# Antibody Fv mutations against a Methanobrevibacter ABM domain-containing protein

Target, an ABM domain-containing protein from Methanobrevibacter: MIIVLAKIVAKESMKNNIIKESKELIKKTRIEKGCVEYNLYDQLDEDNSLLFVEKWENKDCLTSHLNQVHFTKFGEAIEDYLAKELEISVYSSEPTNL

Starting Fv: VH: EVQLVESGGGLVQPGGSLRLSCAASGFTSKIFIMHWVRQAPGKGLEWVGWIILFAEFPDYADSVKGRFTISADTSKNTAYLQMNSLRAEDTAVYYCARQYFAHEYWGQGTLVTVSS VL: DIQMTQSPSSLSASVGDRVTITCRASQDISDSLAWYQQKPGKAPKLLIYSASELQSGVPSRFSGSGSGTDFTLTISSLQPEDFATYYCQQVRLVPYTFGQGTKVEIK

Co-folded model of the target and the binder:
């Protein structure tokens, strides 16, 4: 299981523009092979911060996603709305029992 | 101004090793994919491999798997191609290419000649 | 591995001609196809990504079409600077294979 955490920090007043652009991305990503989860969250204690939480079956599914038009168009559409570069963390993970 | 500089090419005997470097500078993002692509003299393009810099996930073409290793130093925005057990058919100009979403930028290439 | 077959391997054309190059994948790659132009002694240049999306700064006379296994690059009115070798590349599954190239020459 691959987990991706992608933090997005928007420019002042631009967060809703990013949310709007993300709708097509989320819709099309969720039907990709090996997409287990693909969700966008609002950070309640930071006004301009969003987080993608993604789960992919394996590395190949994630790397295929990076070349999809809905992903690359999202990157272009939001470029001018970002206050700083994306913060992306990727983890190879396994479910565990506690 | 953006710059992508390959280095480390040269002449080597069969069975030898070389290490290529690809240094990126002037780009606004450190989150990218680095590709290695080669072209033998008078021949077409061949994808060699890549590394996803933010995930350090290398992948390789079958022709080089087990002999070549791609790595990265994310603090330097640099990718490396370690080439071991070189063969005459590895003779080529080696390009690095930086991918950020749909944007691609290519270096000018470095020549590797494997000759006995 | 996914094989990419370009057709033709070379062609001769005049300035102003409409040029069509085809690329066929050995299996379904959806729209995960790129087209490149390469001039002698230079690095390749990305023209088209995702089968039909024109890269920024590429003239509108270039267009791409197709999905699945059959793809086409079209130059609507060939210009002197378009004499080059053209490559397709699938970017659906590693390894990201290129076609063998199509050389476009002056007639």
């Amino acid at each position: 299981m691959i987990i991706v955490l992608a933090k997005i920090v928007a420019k002042e007043s631009m967060k809703n523009n990013i949310i709007k652009e993300s709708k097509e991305l989320i819709k099309k990503t969720r039907i990709e092979k090996g997409c287990v989860e693909y969700n966008l969250y609002d950070q309640l204690d930071e006004d301009n911060s969003l987080l993608f939480v993604e789960k992919w079956e394996n590395k190949d599914c994630l790397t295929s996603h990076l070349n999809q038009v809905h992903f690359t168009k999202f990157g272009e559409a939001i470029e001018d709305y970002l206050a700083k570069e994306l913060e992306i963390s990727v983890y190879s993970s396994e479910p565990t029992n506690l | 101004e953006v710059q992508l500089v390959e280095s480390g090419g040269g002449l080597v005997q069969p069975g030898g090793s070389l290490r290529l470097s690809c240094a990126a500078s002037g780009f606004t993002s450190k989150i990218f994919i680095m590709h290695w692509v080669r072209q033998a003299p008078g021949k077409g393009l061949e994808w060699v491999g890549w590394i996803i810099l933010f995930a350090e996930f290398p992948d390789y073409a079958d022709s080089v798997k087990g002999r070549f290793t791609i790595s990265a130093d994310t603090s330097k925005n640099t990718a490396y191609l370690q080439m071991n057990s070189l063969r005459a058919e590895d003779t080529a100009v080696y390009y690095c290419a930086r991918q950020y979403f749909a944007h691609e930028y290519w270096g000018q290439g470095t020549l590797v000649t494997v000759s006995s | 591995d996914i094989q990419m077959t370009q057709s033709p391997s070379s062609l001769s054309a005049s300035v102003g001609d409409r040029v069509t190059i085809t690329c066929r994948a050995s299996q379904d790659i959806s729209d995960s196809l790129a087209w490149y132009q390469q001039k002698p002694g230079k690095a390749p240049k990305l023209l088209i990504y995702s089968a039909s999306e024109l890269q920024s700064g590429v003239p509108s006379r270039f267009s791409g079409s197709g999905s699945g296994t059959d793809f086409t690059l079209t130059i609507s009115s060939l210009q002197p600077e378009d004499f080059a070798t053209y490559y397709c590349q699938q970017v659906r599954l590693v390894p990201y294979t290129f076609g063998q190239g199509t050389k476009v020459e002056i007639k």

The site combined a largely helical stretch of the target, K59 to E79, with the loop and strand from E85 to V90. It offered hydrophobic side chains (L66, F71, I88, V90) alongside polar and charged ones (K59, N67, K73, E76, E85).

Antibody residues are labelled heavy or light, and numbered sequentially along each chain rather than by an antibody scheme. All structures and binding effects here were computed, and none was measured. Each candidate was made from the running best, initially the starting Fv.

## Heavy S29P, light Y49I and light V91S

Heavy S29 grazed target E85, and light Y49 hydrogen-bonded to target E76. Light V91 rested against target N67 and bonded to it through the backbone. In this variant, the predicted hold on the target was weaker.

Heavy P29 had no stable contact, while light I49 and S91 only brushed target T72 and N67, respectively. Lost packing and hydrogen bonding probably contributed, though no single mutation could be blamed.

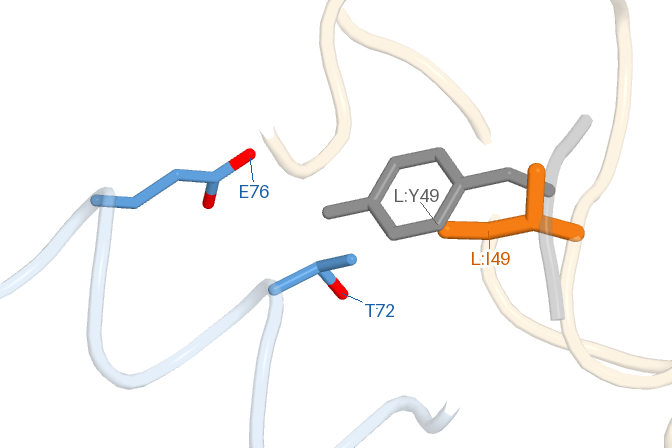
Light Y49I near target T72 and E76, with the old side chain gray, the new one orange and target residues blue. In every panel, a dashed line is a polar contact in that particular model; the text follows the consensus of the predictions, so the two can differ.

## Heavy S29N, heavy K30R and light Y49F

Heavy S29 brushed target E85, which the backbone of heavy K30 hydrogen-bonded, and light Y49 bonded to target E76. With these mutations, the modelled hold was essentially unchanged, and they were not kept.

Heavy N29 stayed peripheral. Heavy R30 kept the backbone bond and leaned on target E85 as heavy I31 ceased to. Light F49, lacking a hydroxyl, lost its bond, which suggested that the bond was dispensable or its loss offset.

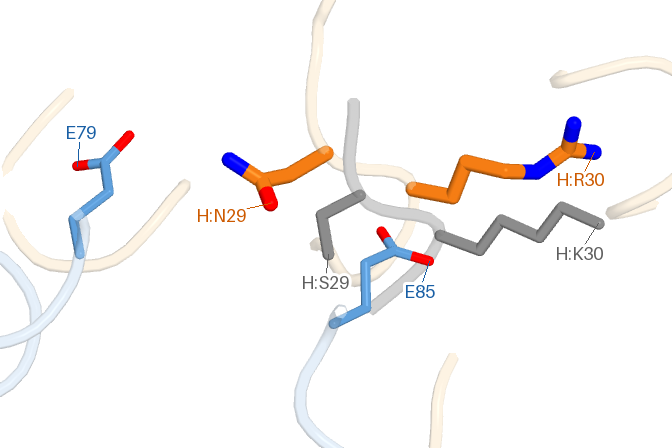
Heavy K30R and S29N near target E79 and E85.

## Heavy T28S, heavy F101Y and light Y49M

Heavy F101, in CDR-H3, nestled against target F71, T72, G75 and L86. Heavy T28 grazed target E85, and light Y49 bonded to target E76. The candidate was predicted to stick less well than the running best.

Heavy Y101 lay against target G75 and E79, away from F71 and L86, perhaps because its hydroxyl suited that hydrophobic patch poorly. Heavy S28 had no steady partner, and light M49 made only glancing contacts.

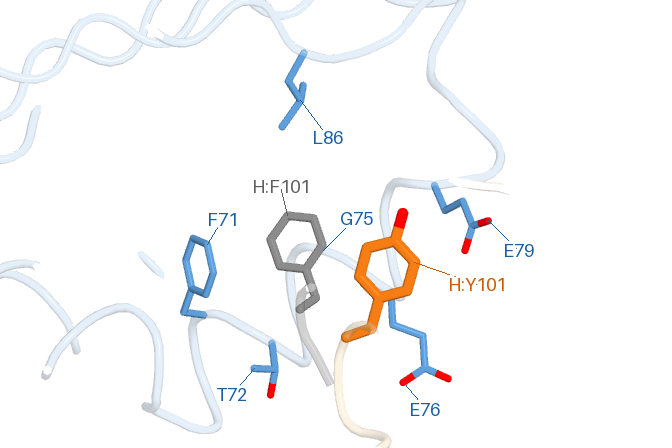
Heavy F101Y with target F71, T72, G75, E79 and L86.

## Heavy I52H and F101S

Heavy I52, in CDR-H2, sat on target T63 and L66, while heavy F101 covered the patch around target F71. The computed comparison put this candidate far below the running best.

No reliable bound arrangement emerged, so new contacts could not be read. Making both hydrophobic side chains polar plausibly removed much of the surface holding the complex together.

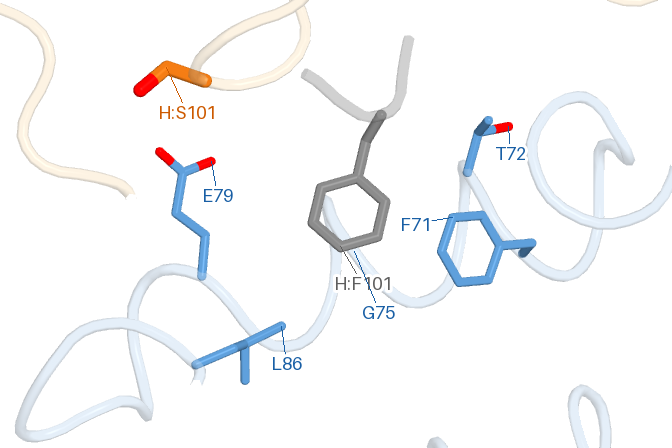
Heavy F101S laid onto the earlier design's pose, near target F71, T72, G75 and L86.

## Heavy I52W and A55D

Heavy I52 contacted target T63 and L66, and heavy A55 contacted target V90. Against the target, this form was predicted to perform worse than the running best.

Heavy W52 reached target L62, L66 and V90, but heavy F54 lost its packing on V90 and heavy D55 only skimmed it. The indole may have crowded its neighbours, and a carboxylate was probably a poor partner for valine.

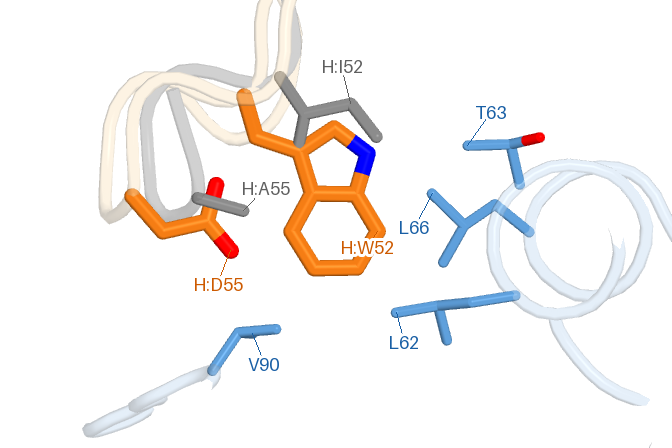
Heavy I52W and A55D with target L62, T63, L66 and V90.

## Heavy D59N, heavy H103S and light E53D

Heavy D59 formed a salt bridge with target K59, close to the like-charged target D60. Light E53 bridged to target K73 and lay on V69, while heavy H103 grazed target E76 and E79. In this variant, the predicted hold was far weaker.

Heavy N59 and light D53 kept only faint contacts, and heavy S103 had no lasting one. The lost salt bridges were the likely cost: asparagine carries no charge, and aspartate has less reach than glutamate.

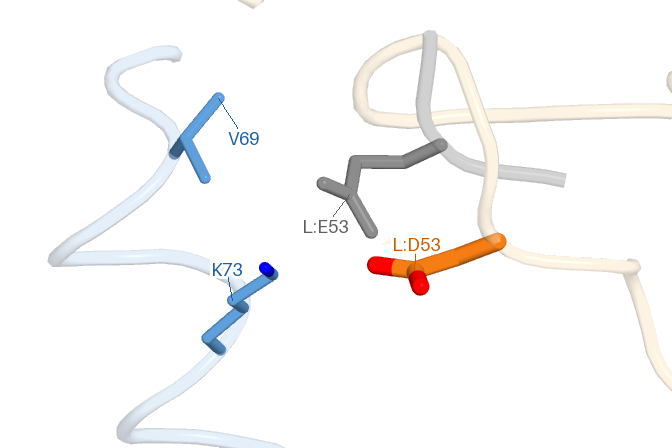
Light E53D with target V69 and K73.

## Light S50Y, R92K and Y96W

Light S50 touched target V69, light R92 brushed target S64 and Q68, and light Y96 hydrogen-bonded to target N67. With these mutations, the modelled hold loosened.

Light Y50 added packing and hydrogen bonds at target T72 and K73, and light K92 remained marginal. Light W96 met target N67 without bonding, and heavy D59 lost its salt bridge. Those polar losses may have outweighed the added contact.

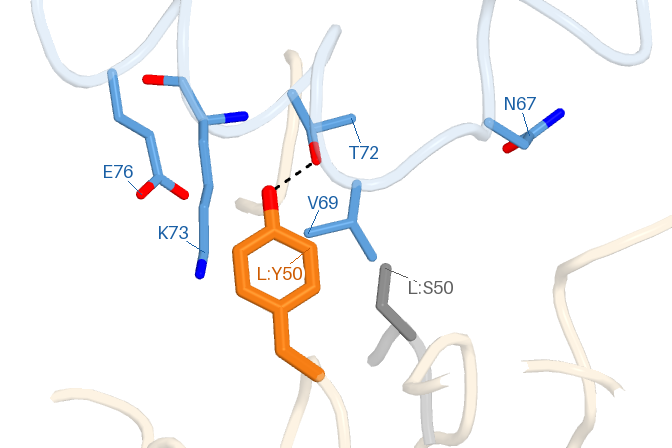
Light S50Y with target V69, T72 and K73.

## Heavy K30T, F101P and A102I

The backbone of heavy K30 bonded to target E85, heavy F101 covered the target F71 patch, and heavy A102 sat against target T72. This candidate was predicted to stick far worse than the running best.

It could not be placed on the target with confidence. Proline removed the aromatic ring and restricted the backbone, which, beside a bulkier isoleucine, may have distorted CDR-H3.

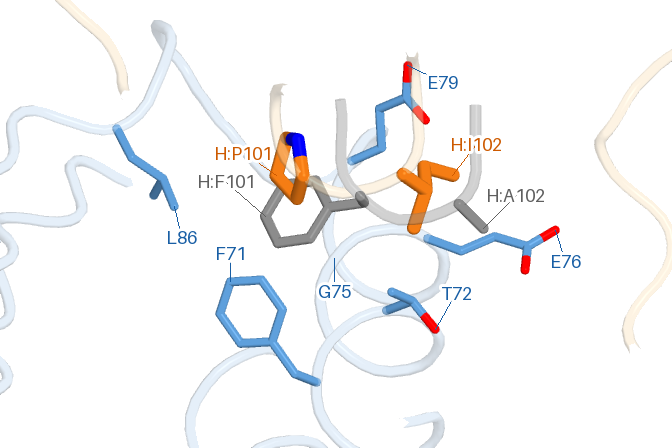
Heavy F101P and A102I with target F71, T72, G75 and E76.

## Heavy I31S, heavy F54W and light S50I

Heavy I31 lay across target E85, L86 and I88, heavy F54 on target I88 and V90, and light S50 on target V69. In the prediction, this form performed worse than the running best.

Heavy W54 added target L66, but heavy S31 merely grazed target E85. Light I50 spread onto target T72 and K73, while light E53 lost its packing on V69 and its salt bridge. The larger side chain may have displaced a useful neighbour.

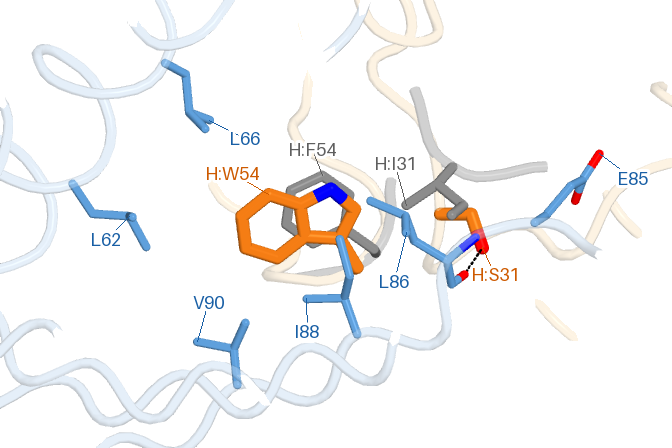
Heavy F54W and I31S with target L66, E85, L86, I88 and V90.

## Light D31Y, S32L and L93H

In CDR-L1, light D31 skimmed target Q68 and V69, and light S32 skimmed Q68. Light L93, in CDR-L3, had no steady partner. In this variant, the predicted hold was stronger, and it became the running best.

Light Y31 hydrogen-bonded to target Q68 and covered V69, light L32 settled against target N67 and Q68, and light H93 bonded to target D60. The close approach of heavy D59 to that like charge also disappeared. The gain probably came from engaging nearly idle positions.

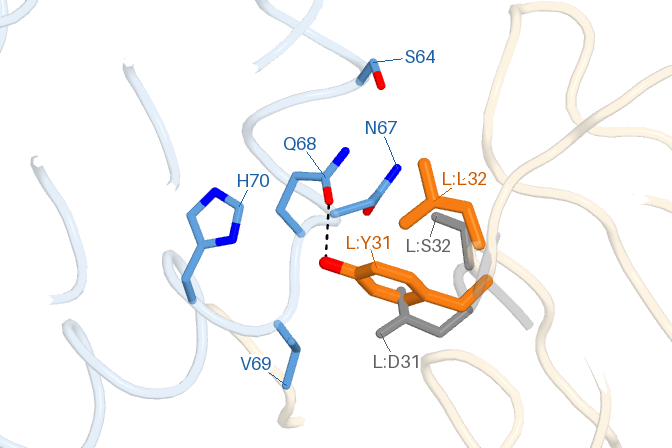
Light D31Y and S32L with target N67, Q68 and V69.

## Heavy I31L, heavy A102P and light V91F

Heavy I31 lay on target E85, L86 and I88, with a backbone bond to E85. Heavy A102 touched target T72, and light V91 held target N67. With these mutations, the computed hold loosened.

Light F91 preserved the valine's contacts, but heavy L31 moved to target F71 and heavy P102 only brushed T72. Heavy Y100 and F101 gained contacts around target T72, whereas heavy S29 and K30 lost their bonds to target E85. CDR-H1 slipping off that loop was a plausible cause.

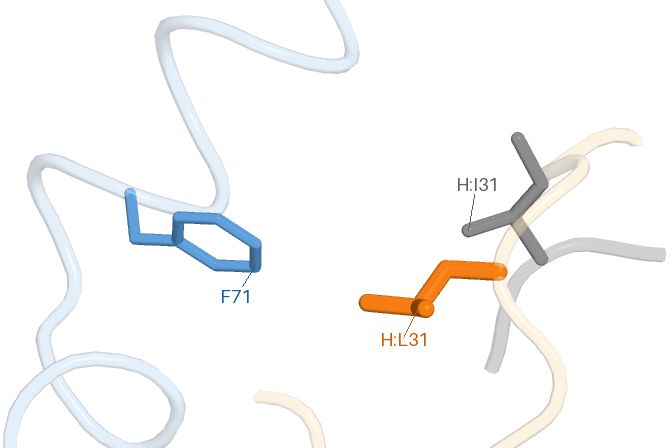
Heavy I31L near target F71, with the old binder laid onto the new pose.

## Heavy A102H, light S50I and light L32S

Heavy A102 rested on target T72, light S50 grazed target N67 and V69, and light L32 covered target N67 and Q68. The candidate was expected to stick far worse than the running best.

Heavy H102 reached target E76 and light I50 met V69, but light S32 disengaged. Light Y31 and V91 also lost their bonds to target Q68 and N67, so the loss may have centred on that stretch.

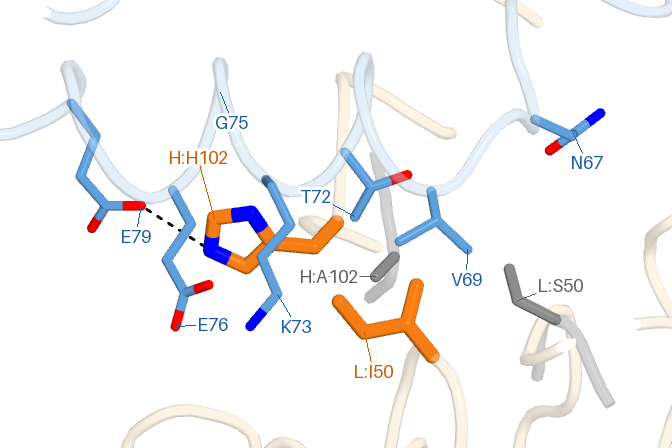
Heavy A102H and light S50I with target N67, V69, T72 and E76.

## Heavy K30R, P58T and A102S

Heavy K30 and P58 made backbone bonds to target E85 and K59, respectively, and heavy A102 touched target T72. The computed comparison favored this candidate, which became the running best.

The backbone bonds survived, and heavy R30 added a salt bridge to target E85 and a bond to the L86 backbone. Heavy S102 stayed on target T72 and hydrogen-bonded to E76, against which heavy F101 and H103 now also packed. Serine seemingly supplied a polar partner without much bulk, though its share of the gain was not isolated.

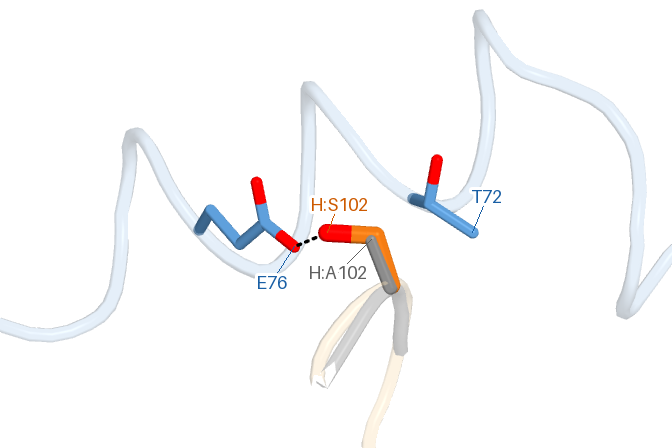
Heavy A102S with target T72 and E76.

## Light S52D and Y96N

Light S52 had no stable target contact, and light Y96 by now only brushed target T63 and N67. This form was predicted to outperform the running best and replaced it.

Neither new residue touched the target steadily, so their own contacts did not explain the gain. Heavy F57 gained packing on target L62 and T63, and heavy Y100 on target E79, possibly through a small resettling of the loops.

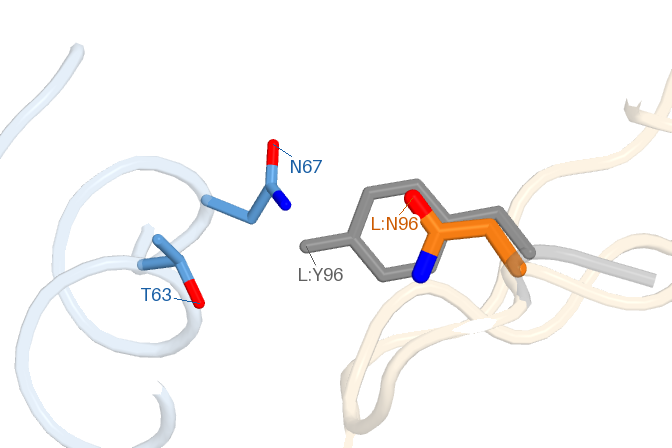
Light Y96N with target T63 and N67.

## Heavy F54V, heavy F101D and light R92T

Heavy F54 lay on target L66 and I88, and heavy F101 on target F71, T72, G75 and E76. Light R92 grazed target K33, D60 and S64. In this variant, the predicted hold was far weaker.

The Fv shifted, and CDR-H1 traded contacts at target E85 and I88 for G75 and E79. Heavy V54 disengaged, while heavy D101 and light T92 made backbone bonds to target E76 and S64, respectively. Losing the aromatic rings, and placing an acid near target glutamates, probably undermined the fit.

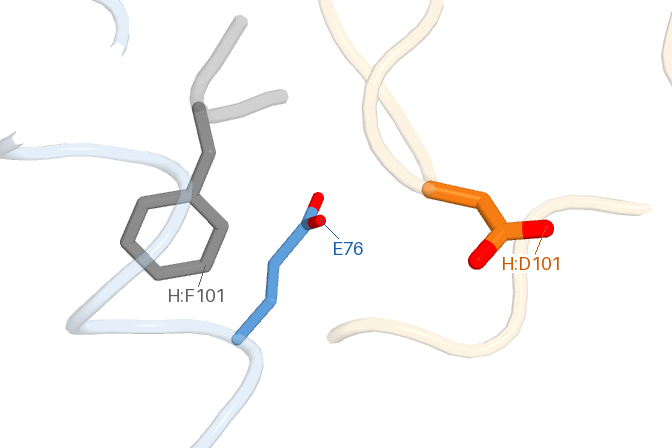
Heavy F101D near target E76, with the old binder laid onto the new pose.

## Heavy I52P, heavy Q99T and light E53L

Heavy I52 sat on target T63 and L66, heavy Q99 bonded to target N67, and light E53 touched target V69 and bridged to K73. With these mutations, the modelled hold loosened sharply.

Heavy P52 and T99 fell out of contact. Light L53 still met target V69 but could not pair with the lysine's charge. A new backbone bond from light V94 to target D60 apparently could not compensate.

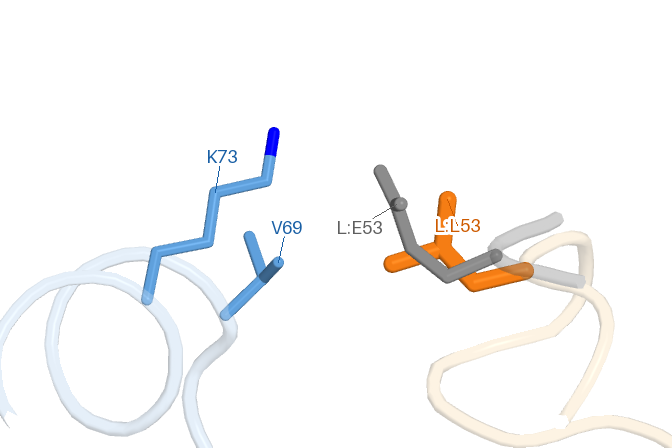
Light E53L with target V69 and K73.

## Heavy I52V and F101Y

Heavy I52 contacted target T63 and L66, and heavy F101 contacted target F71, T72, G75 and E76. The candidate was predicted to stick far worse than the running best.

Modelling gave no dependable complex to inspect. Both mutations were conservative, removing a methyl and adding a hydroxyl, which suggested that at least one position needed a close fit.

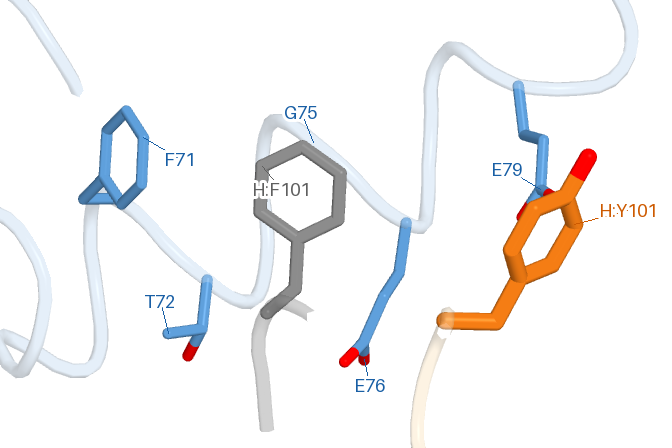
Heavy F101Y laid onto the earlier design's pose, near target F71, T72, G75 and E76.

## The mutations carried forward

The best design overall carried heavy K30R, P58T and A102S with light D31Y, S32L, S52D, L93H and Y96N. It was predicted to bind far better than the starting Fv, with a confidently modelled interface.

Final Fv: VH: EVQLVESGGGLVQPGGSLRLSCAASGFTSRIFIMHWVRQAPGKGLEWVGWIILFAEFTDYADSVKGRFTISADTSKNTAYLQMNSLRAEDTAVYYCARQYFSHEYWGQGTLVTVSS VL: DIQMTQSPSSLSASVGDRVTITCRASQDISYLLAWYQQKPGKAPKLLIYSADELQSGVPSRFSGSGSGTDFTLTISSLQPEDFATYYCQQVRHVPNTFGQGTKVEIK

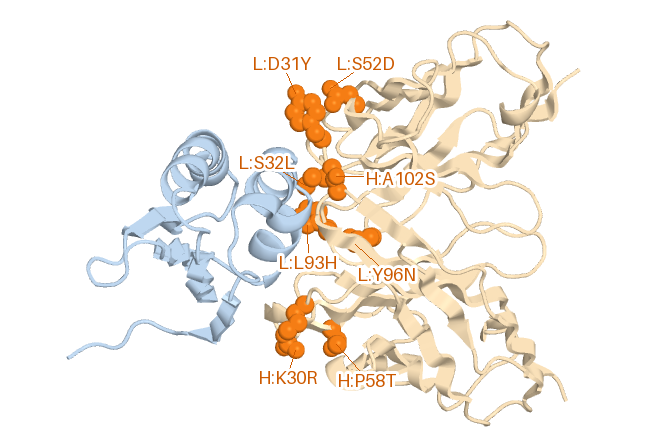
The whole final complex, with the target pale blue, the binder pale orange and side chains that differ from the start as orange spheres.

## What the predictions favored

The predictions favored a hydrophobic heavy-chain core: phenylalanine at heavy 101 against target F71 and G75, isoleucine at heavy 52 on target T63 and L66, and isoleucine at heavy 31 on target L86 and I88. Heavy F54, A55 and F57 covered the surface around target L66, I88 and V90.

Around that core, they favored acids at heavy 59 and light 53 for target K59 and K73, and a small hydrogen-bonding residue at heavy 102 for target E76. Heavy Q99, light V91 and light L32 enclosed target N67, light H93 bonded to target D60, and CDR-H1 bonded to target E85. The salt bridge of heavy R30 and the contacts of light Y31 did not persist in the final model, so their value was less certain.

Because mutations came in groups, the warnings are inferences. Every candidate that replaced heavy I31, I52 or F101, changed light E53, or enlarged light S50 had weaker predicted binding. The predictions favored leaving the core and its salt bridges intact while adding contacts from underused positions nearby.